An antibody Fv against the response regulatory domain of DctD

An arginine, with a lysine beside it, sits on a helix in the surface we will be looking at. The protein is DctD, the C4-dicarboxylate transport transcriptional regulator of Rhizobium meliloti, and its response regulatory domain was the target for an antibody Fv.

The target sequence: SVFLIDDDRDLRKAMQQTLELAGFTVSSFASATEALAGLSADFAGIVISDIRMPGMDGLALFRKILALDPDLPMILVTGHGDIPMAVQAIQDGAYDFIAKPFAADRLVQSARRAE

The starting Fv: VH: EVQLVESGGGLVQPGGSLRLSCAASGFTFSSYAMNWVRQAPGKGLEWVGEIYSFGPISTTHYAESVKGRFTISRDDSKNSLYLQMNSLKTEDTAVYYCARLPYYRRRDRSEIDYENPWGQGTTVTVSS VL: DIVMTQTPLSLSVTPGQPASISCKSSQSLVSSKALKWLNWVLQKPGQSPQRLIYEVSKRDSGVPDRFSGSGSGTDFTLKISRVEAEDVGVYYCMQFLGFITFGQGTKLEIK

Here is the predicted structure of the unmutated complex.
């Protein structure tokens, strides 16, 4: 299963549809704190989050998830200006990052490898 | 016994700087996130920021009211937490507490704190 | 930021009478499978804050059983069944799901 976080409603819907067509069960959220509130202690899936979001951004979410479970795969979706921060997150244990704009195949391939 | 002791408060002019320290004892300091919380005279508690580590990585987050002016750091070899305050404003006048506030670590909740100690506070007064 | 709203902001209670403090969060802090992200903190006069209730309803060590916490979702309550003089102080709810925020505080005084 997948927790998908992006504050952009249209992109969130497009990514969810892409992942569901590829066979994933997706729970999507508009914010990092909504996703954290929905996260169970026994969640064994994948987290995919945009970096730039109001309030708690995707990097802050990554740090909280890393503290909660360092083995939980986290994929970051990044805009052009966030690539250096995404690279640092990979060095710190994030599973992958995906730069916008991206093809649907790139998202599915990364999620497949993370599962 | 878990203890946190703040120091470094004092009187400072607007635009000035001050560095607060928090000495920790009675627990494995490096294993815990640490926080600064302040309380202006007659007001409620306001979170200032946090610093936490996972392995070799240390990260900080700040309240919007202090972002860009305050820097939190820690020295695990000295069991010490620091708050560097620059460009101080009269609104920063408060008692500053060092605190070990709750966070969940590990999915089995093995790192949830049975104790959330607070220091006794150190007073910062910003006035002309 | 998650906004925590306490009511009332002030209570004046005759000793032996009950007290109840409400705390509402701008987003859910508890679900059936999720962690519990709500604590209560008491600051007695002239003292630093101290944890009173953790995980919504669990009393900290040494806290009398006349204190009880309850709630779910966005609505939380702290009750004192019989207020005693030692209970005076300011009670704060706090959340740690997002960046930590506190309610405004509820000052409890004896009539």

Every structure and outcome here was computed, and none was measured at the bench. Binder residues carry H: or L: for the heavy or light chain, target residues have no prefix, and numbering runs sequentially along each chain.

At the start, H:Y52 and H:T59 lay against that arginine, R63, while CDR-H3 reached L68 and D69, and CDR-L3 covered T33, L36, A37, M56 and A60. Each design was built on the best one so far, which I'll call the template.

The first design combined H:P102D and H:R109K, and its predicted affinity came out slightly ahead of the start. Neither CDR-H3 position had made a steady contact before. Now H:D102 formed salt bridges with R63 and K64, and H:K109 lay against P70 and paired with D71. An acid suits those neighbouring bases, but the pose also shifted, moving H:F54 from L66 to L59, F62 and Q88, and neither substitution was tried alone. Both entered the template.

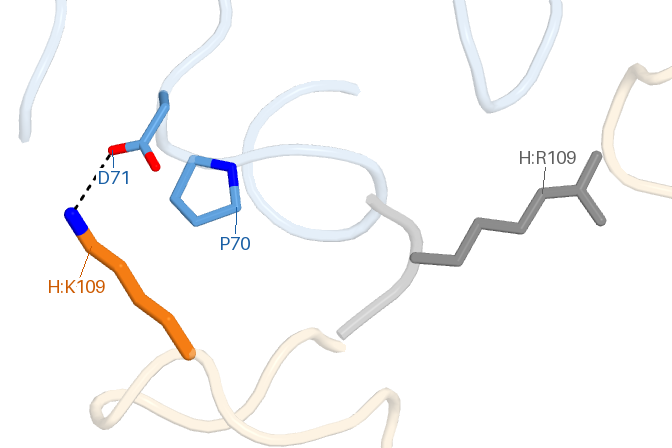
H:R109K near P70 and D71, with the old binder laid onto the new pose, the old side chain gray, the new one orange and target residues blue. Each close-up shows one of several predicted models, with close polar atoms joined by dashes; the text goes by what most predictions agree on, which may be fewer bonds.

L:L35Y pushed predicted binding upward. The leucine in CDR-L1 had touched only L68, whereas tyrosine kept that contact and extended to L39 and A41. Its broad ring probably covered this nonpolar patch more fully, and it was carried forward.

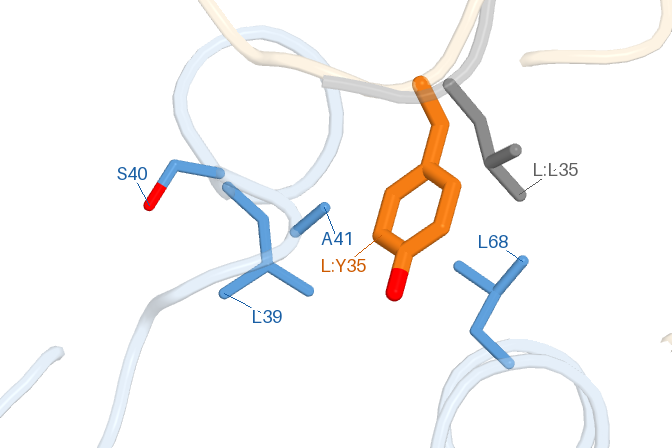
L:L35Y beside target residues L39, S40, A41 and L68.

Once H:P56S and L:K33S were in the sequence, computed affinity was essentially unchanged. In CDR-H2, proline and serine alike only grazed Q88. In CDR-L1, serine exchanged the lysine's backbone hydrogen bond with A41 and salt bridge with D42 for a hydrogen bond to the L39 backbone. It looked like an even trade, and the template stayed.

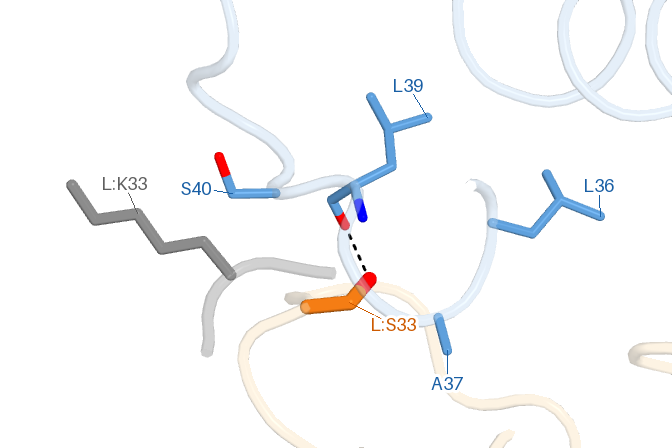
L:K33S near L36, A37, L39 and S40, with the old binder laid onto the new pose.

The H:R105W design probably came out behind the template in predicted affinity. This CDR-H3 arginine had rested on A67 and P70 and hydrogen bonded to the L68 backbone. Tryptophan lay over L66, A67 and P70 and bonded to the backbone of L66 and A67 instead. Elsewhere, H:D102 lost R63, and H:F54 lost F62 and Q88. Fitting the ring may have disturbed the wider interface, and it was not kept.

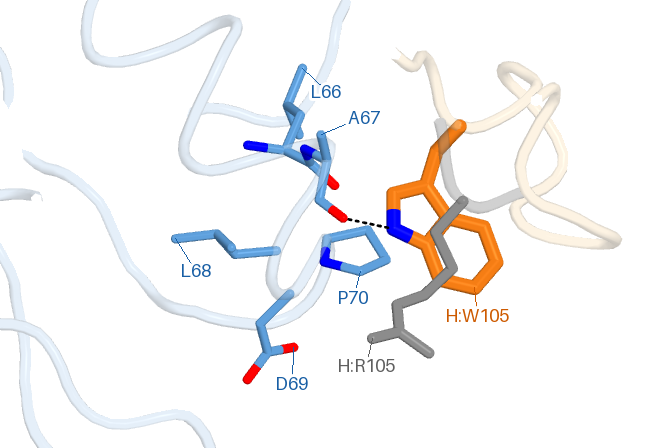
H:R105W against the target stretch from L66 to P70.

Together, H:E50Y and L:F99V pushed modelled binding downward. H:E50 in CDR-H2 had formed a salt bridge with R63, which tyrosine reduced to a hydrogen bond. L:F99 in CDR-L3 had covered G55 and M56, where the shorter valine made no lasting contact. Either loss could have been responsible, and the pair was dropped.

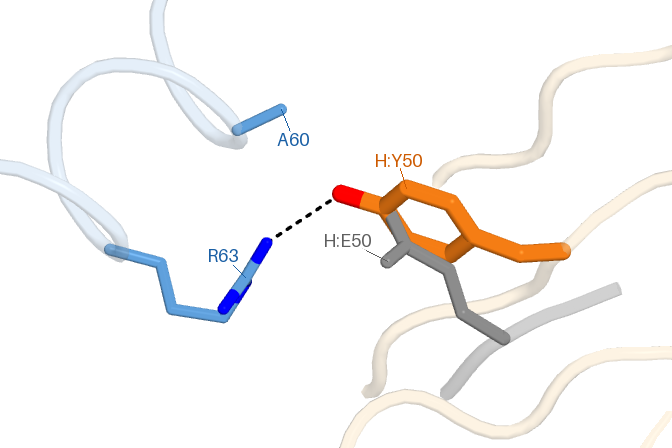
H:E50Y with target residues A60 and R63.

With L:K33H in place, expected affinity was about the same, so the template stood. Histidine kept the backbone hydrogen bond with A41 but gave up the salt bridge with D42. That charge pair apparently contributed little, or small gains elsewhere made up for it.

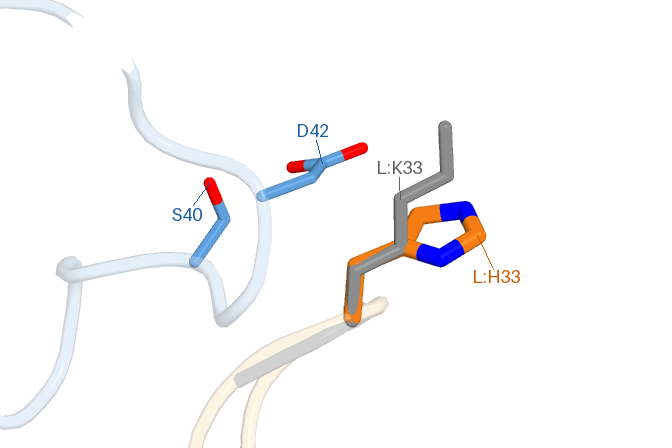
L:K33H near target residues S40 and D42.

The design with H:F54R and H:R107L came out even with the template in the prediction. Arginine in CDR-H2 gave up the ring's hold on L59, F62 and Q88 and merely brushed the target. In CDR-H3, leucine settled against A41, where the old arginine had hardly engaged anything. A loss and a gain may have cancelled, and neither substitution was retained.

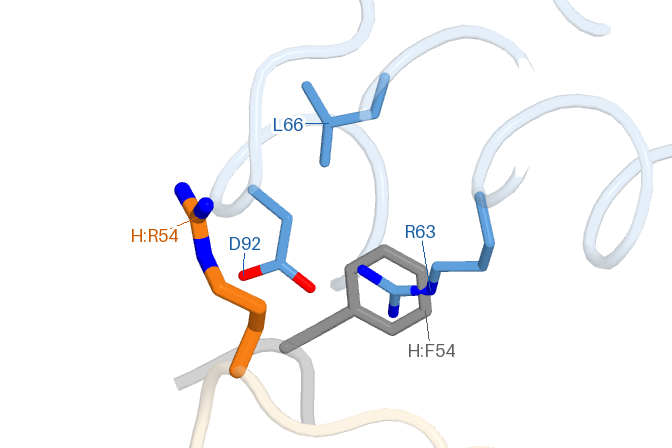
H:F54R near R63, L66 and D92, with the old binder superimposed on the new pose.

H:F54V with L:K33R moved predicted binding basically nowhere. Valine kept L59 and Q88 and swapped F62 for A89, while the light-chain arginine kept the backbone bond to A41 without pairing with D42. H:D102 also lost its bridge to R63. A smaller nonpolar group seemed tolerable at H:54, at least in this combination, and the template was left alone.

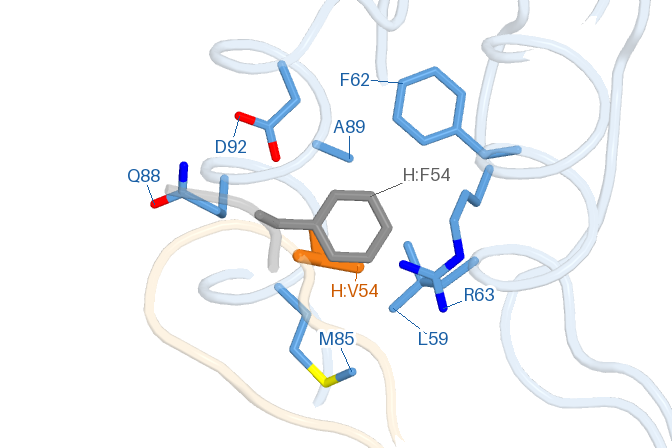
H:F54V among target residues L59, F62, R63, M85, Q88, A89 and D92.

After H:Y52F and L:A34G went in, computed affinity was much as before. The CDR-H2 tyrosine had leaned on R63, and phenylalanine did so too, adding L59 and A60. In CDR-L1, both alanine and glycine only skimmed the loop around L39 and S40. The extra contacts brought no net benefit, and this design did not replace the template.

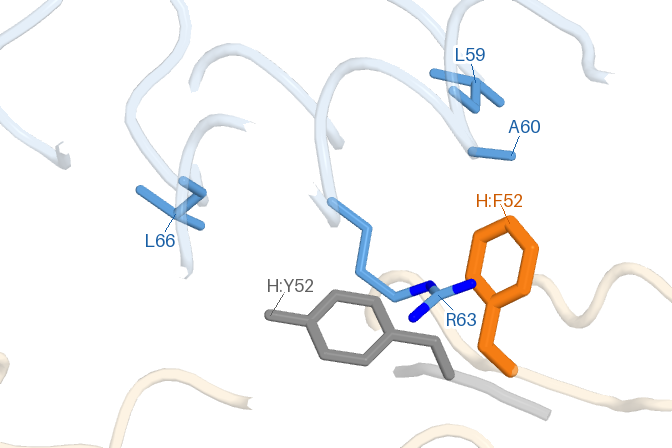
H:Y52F beside target residues L59, A60, R63 and L66.

The predicted affinity of the H:E50W design came out far behind the template's. The glutamate's salt bridge with R63 vanished, and tryptophan made only glancing contact with M56 and K64. H:D102 let go of R63 as well. A bulky neutral ring had replaced an acid, presumably leaving the arginine's charge poorly compensated, and the glutamate stayed.

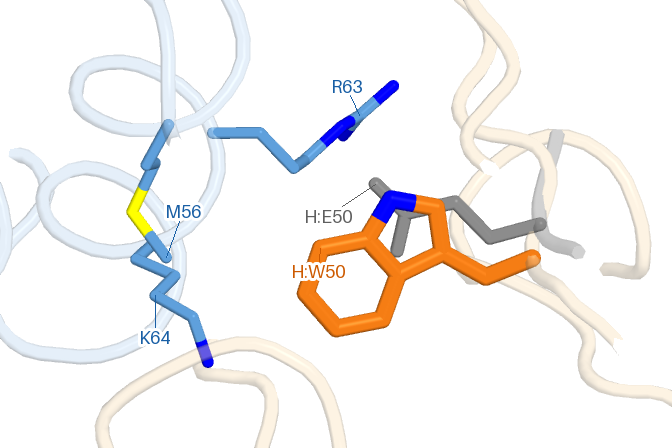
H:E50W with target residues M56, R63 and K64.

On its own, L:A34G nudged modelled binding slightly upward, and it joined the template. Alanine had lightly brushed A37, L39 and S40, and glycine did the same with L39, S40 and A41, so the contacts did not explain the gain. Glycine may have eased the backbone next to L:Y35, though any benefit was small enough not to show alongside H:Y52F.

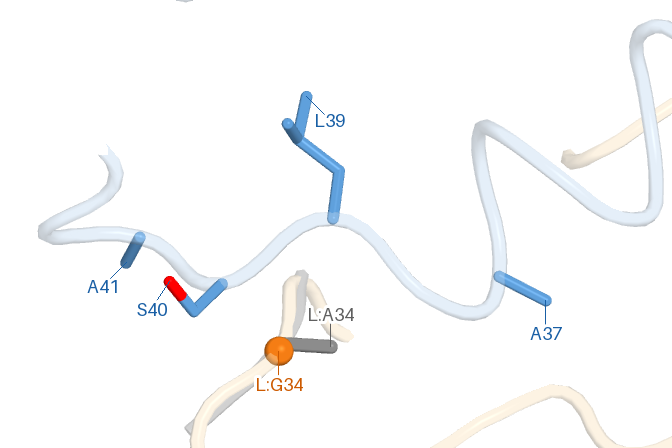
L:A34G near target residues A37, L39, S40 and A41.

Once H:A33W and H:G55K were introduced, expected affinity was lower. The CDR-H1 alanine had sat against R63, and tryptophan reached both R63 and K64. In CDR-H2, glycine had scarcely met Q88 and D92, and lysine made a backbone hydrogen bond to Q88. But H:E50 lost its salt bridge, and H:F54 left L59 and F62. Either larger residue might have crowded the site, and both were discarded.

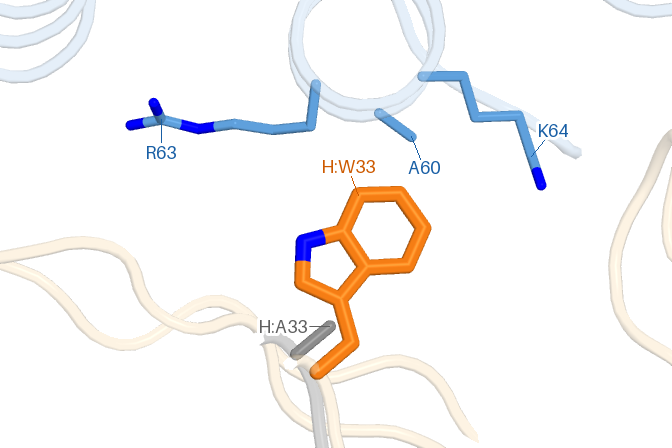
H:A33W beside target residues A60, R63 and K64.

The design pairing H:A33F with L:Y35K fell far behind the template in computed affinity. Phenylalanine added A60 to the alanine's contact with R63, but H:E50 and H:Y52 both lost that arginine, and framework residue H:H61 lost its hydrogen bond to D57. Lysine kept the tyrosine's contact with L68 but gave up L39 and A41. With both regions disturbed, the blame could not be divided, and neither substitution went forward.

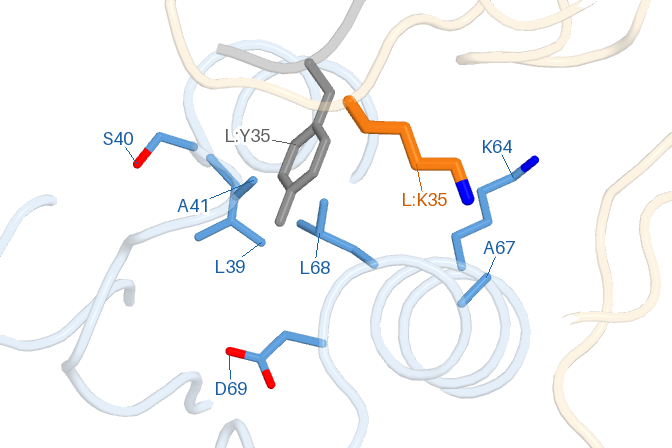
L:Y35K with target residues including L39, A41, K64 and L68.

H:R105K pushed predicted binding neither up nor down. Lysine replaced the arginine's contacts along A67, L68 and P70 with a backbone hydrogen bond to A67. Nearby, H:Y104 took up A67 and H:R107 bonded to the P70 backbone, so the loop may have compensated. The template kept its arginine.

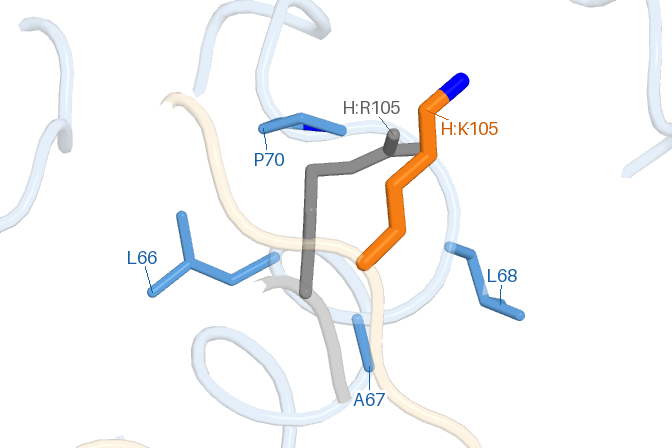
H:R105K near target residues L66, A67, L68 and P70.

With H:G55N in the sequence, modelled affinity was lower. Asparagine rested on Q88, which glycine had only grazed, but H:A33 and H:E50 lost R63, and H:F54 lost L59. Glycine may have allowed a CDR-H2 shape or a close approach that a side chain hindered, and it was retained.

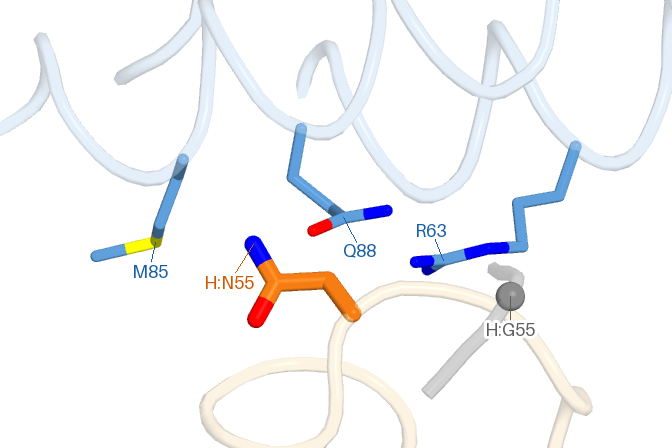
H:G55N near R63, M85 and Q88, with the old binder laid onto the new pose.

The best design overall therefore carried H:P102D, H:R109K, L:A34G and L:L35Y. It was predicted to bind far better than the start, with a confidently modelled interface.

Its sequence: VH: EVQLVESGGGLVQPGGSLRLSCAASGFTFSSYAMNWVRQAPGKGLEWVGEIYSFGPISTTHYAESVKGRFTISRDDSKNSLYLQMNSLKTEDTAVYYCARLDYYRRRDKSEIDYENPWGQGTTVTVSS VL: DIVMTQTPLSLSVTPGQPASISCKSSQSLVSSKGYKWLNWVLQKPGQSPQRLIYEVSKRDSGVPDRFSGSGSGTDFTLKISRVEAEDVGVYYCMQFLGFITFGQGTKLEIK

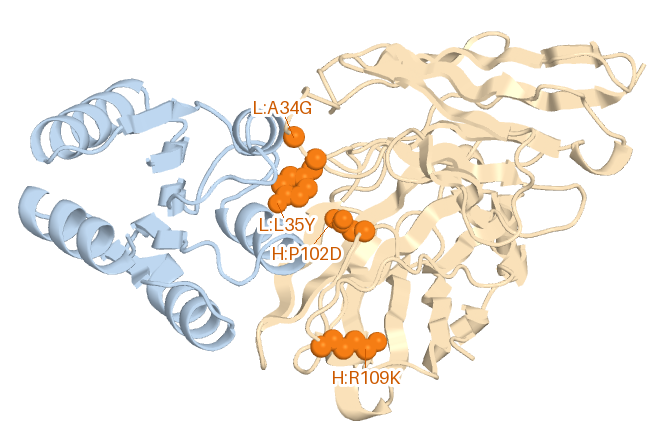
The whole final complex, with the target pale blue, the binder pale orange and the side chains that differ from the start as orange spheres.

So what did this target want? Above all, the predictions favored an acid at H:50 facing R63, with a small H:A33 and an aromatic ring at H:52 alongside. Every design that lost the H:E50 salt bridge fared worse. H:D102 added an acid toward R63 and K64, although its link to R63 could be lost without a net penalty.

Around that charged centre, they favored nonpolar cover: tyrosine at L:35 over L39, A41 and L68, with a slight preference for glycine before it. L:W37, L:L97 and L:F99 extended that cover across L36, A37 and M56, H:F54 lay on L59 and F62, and a long basic side chain at H:105 ran beside A67. Position L:33 accepted several polar residues. The things to avoid were a neutral ring at H:50 and, most likely, added bulk at H:33, H:55 or H:105, where new local contacts came with the loss of a salt bridge to R63.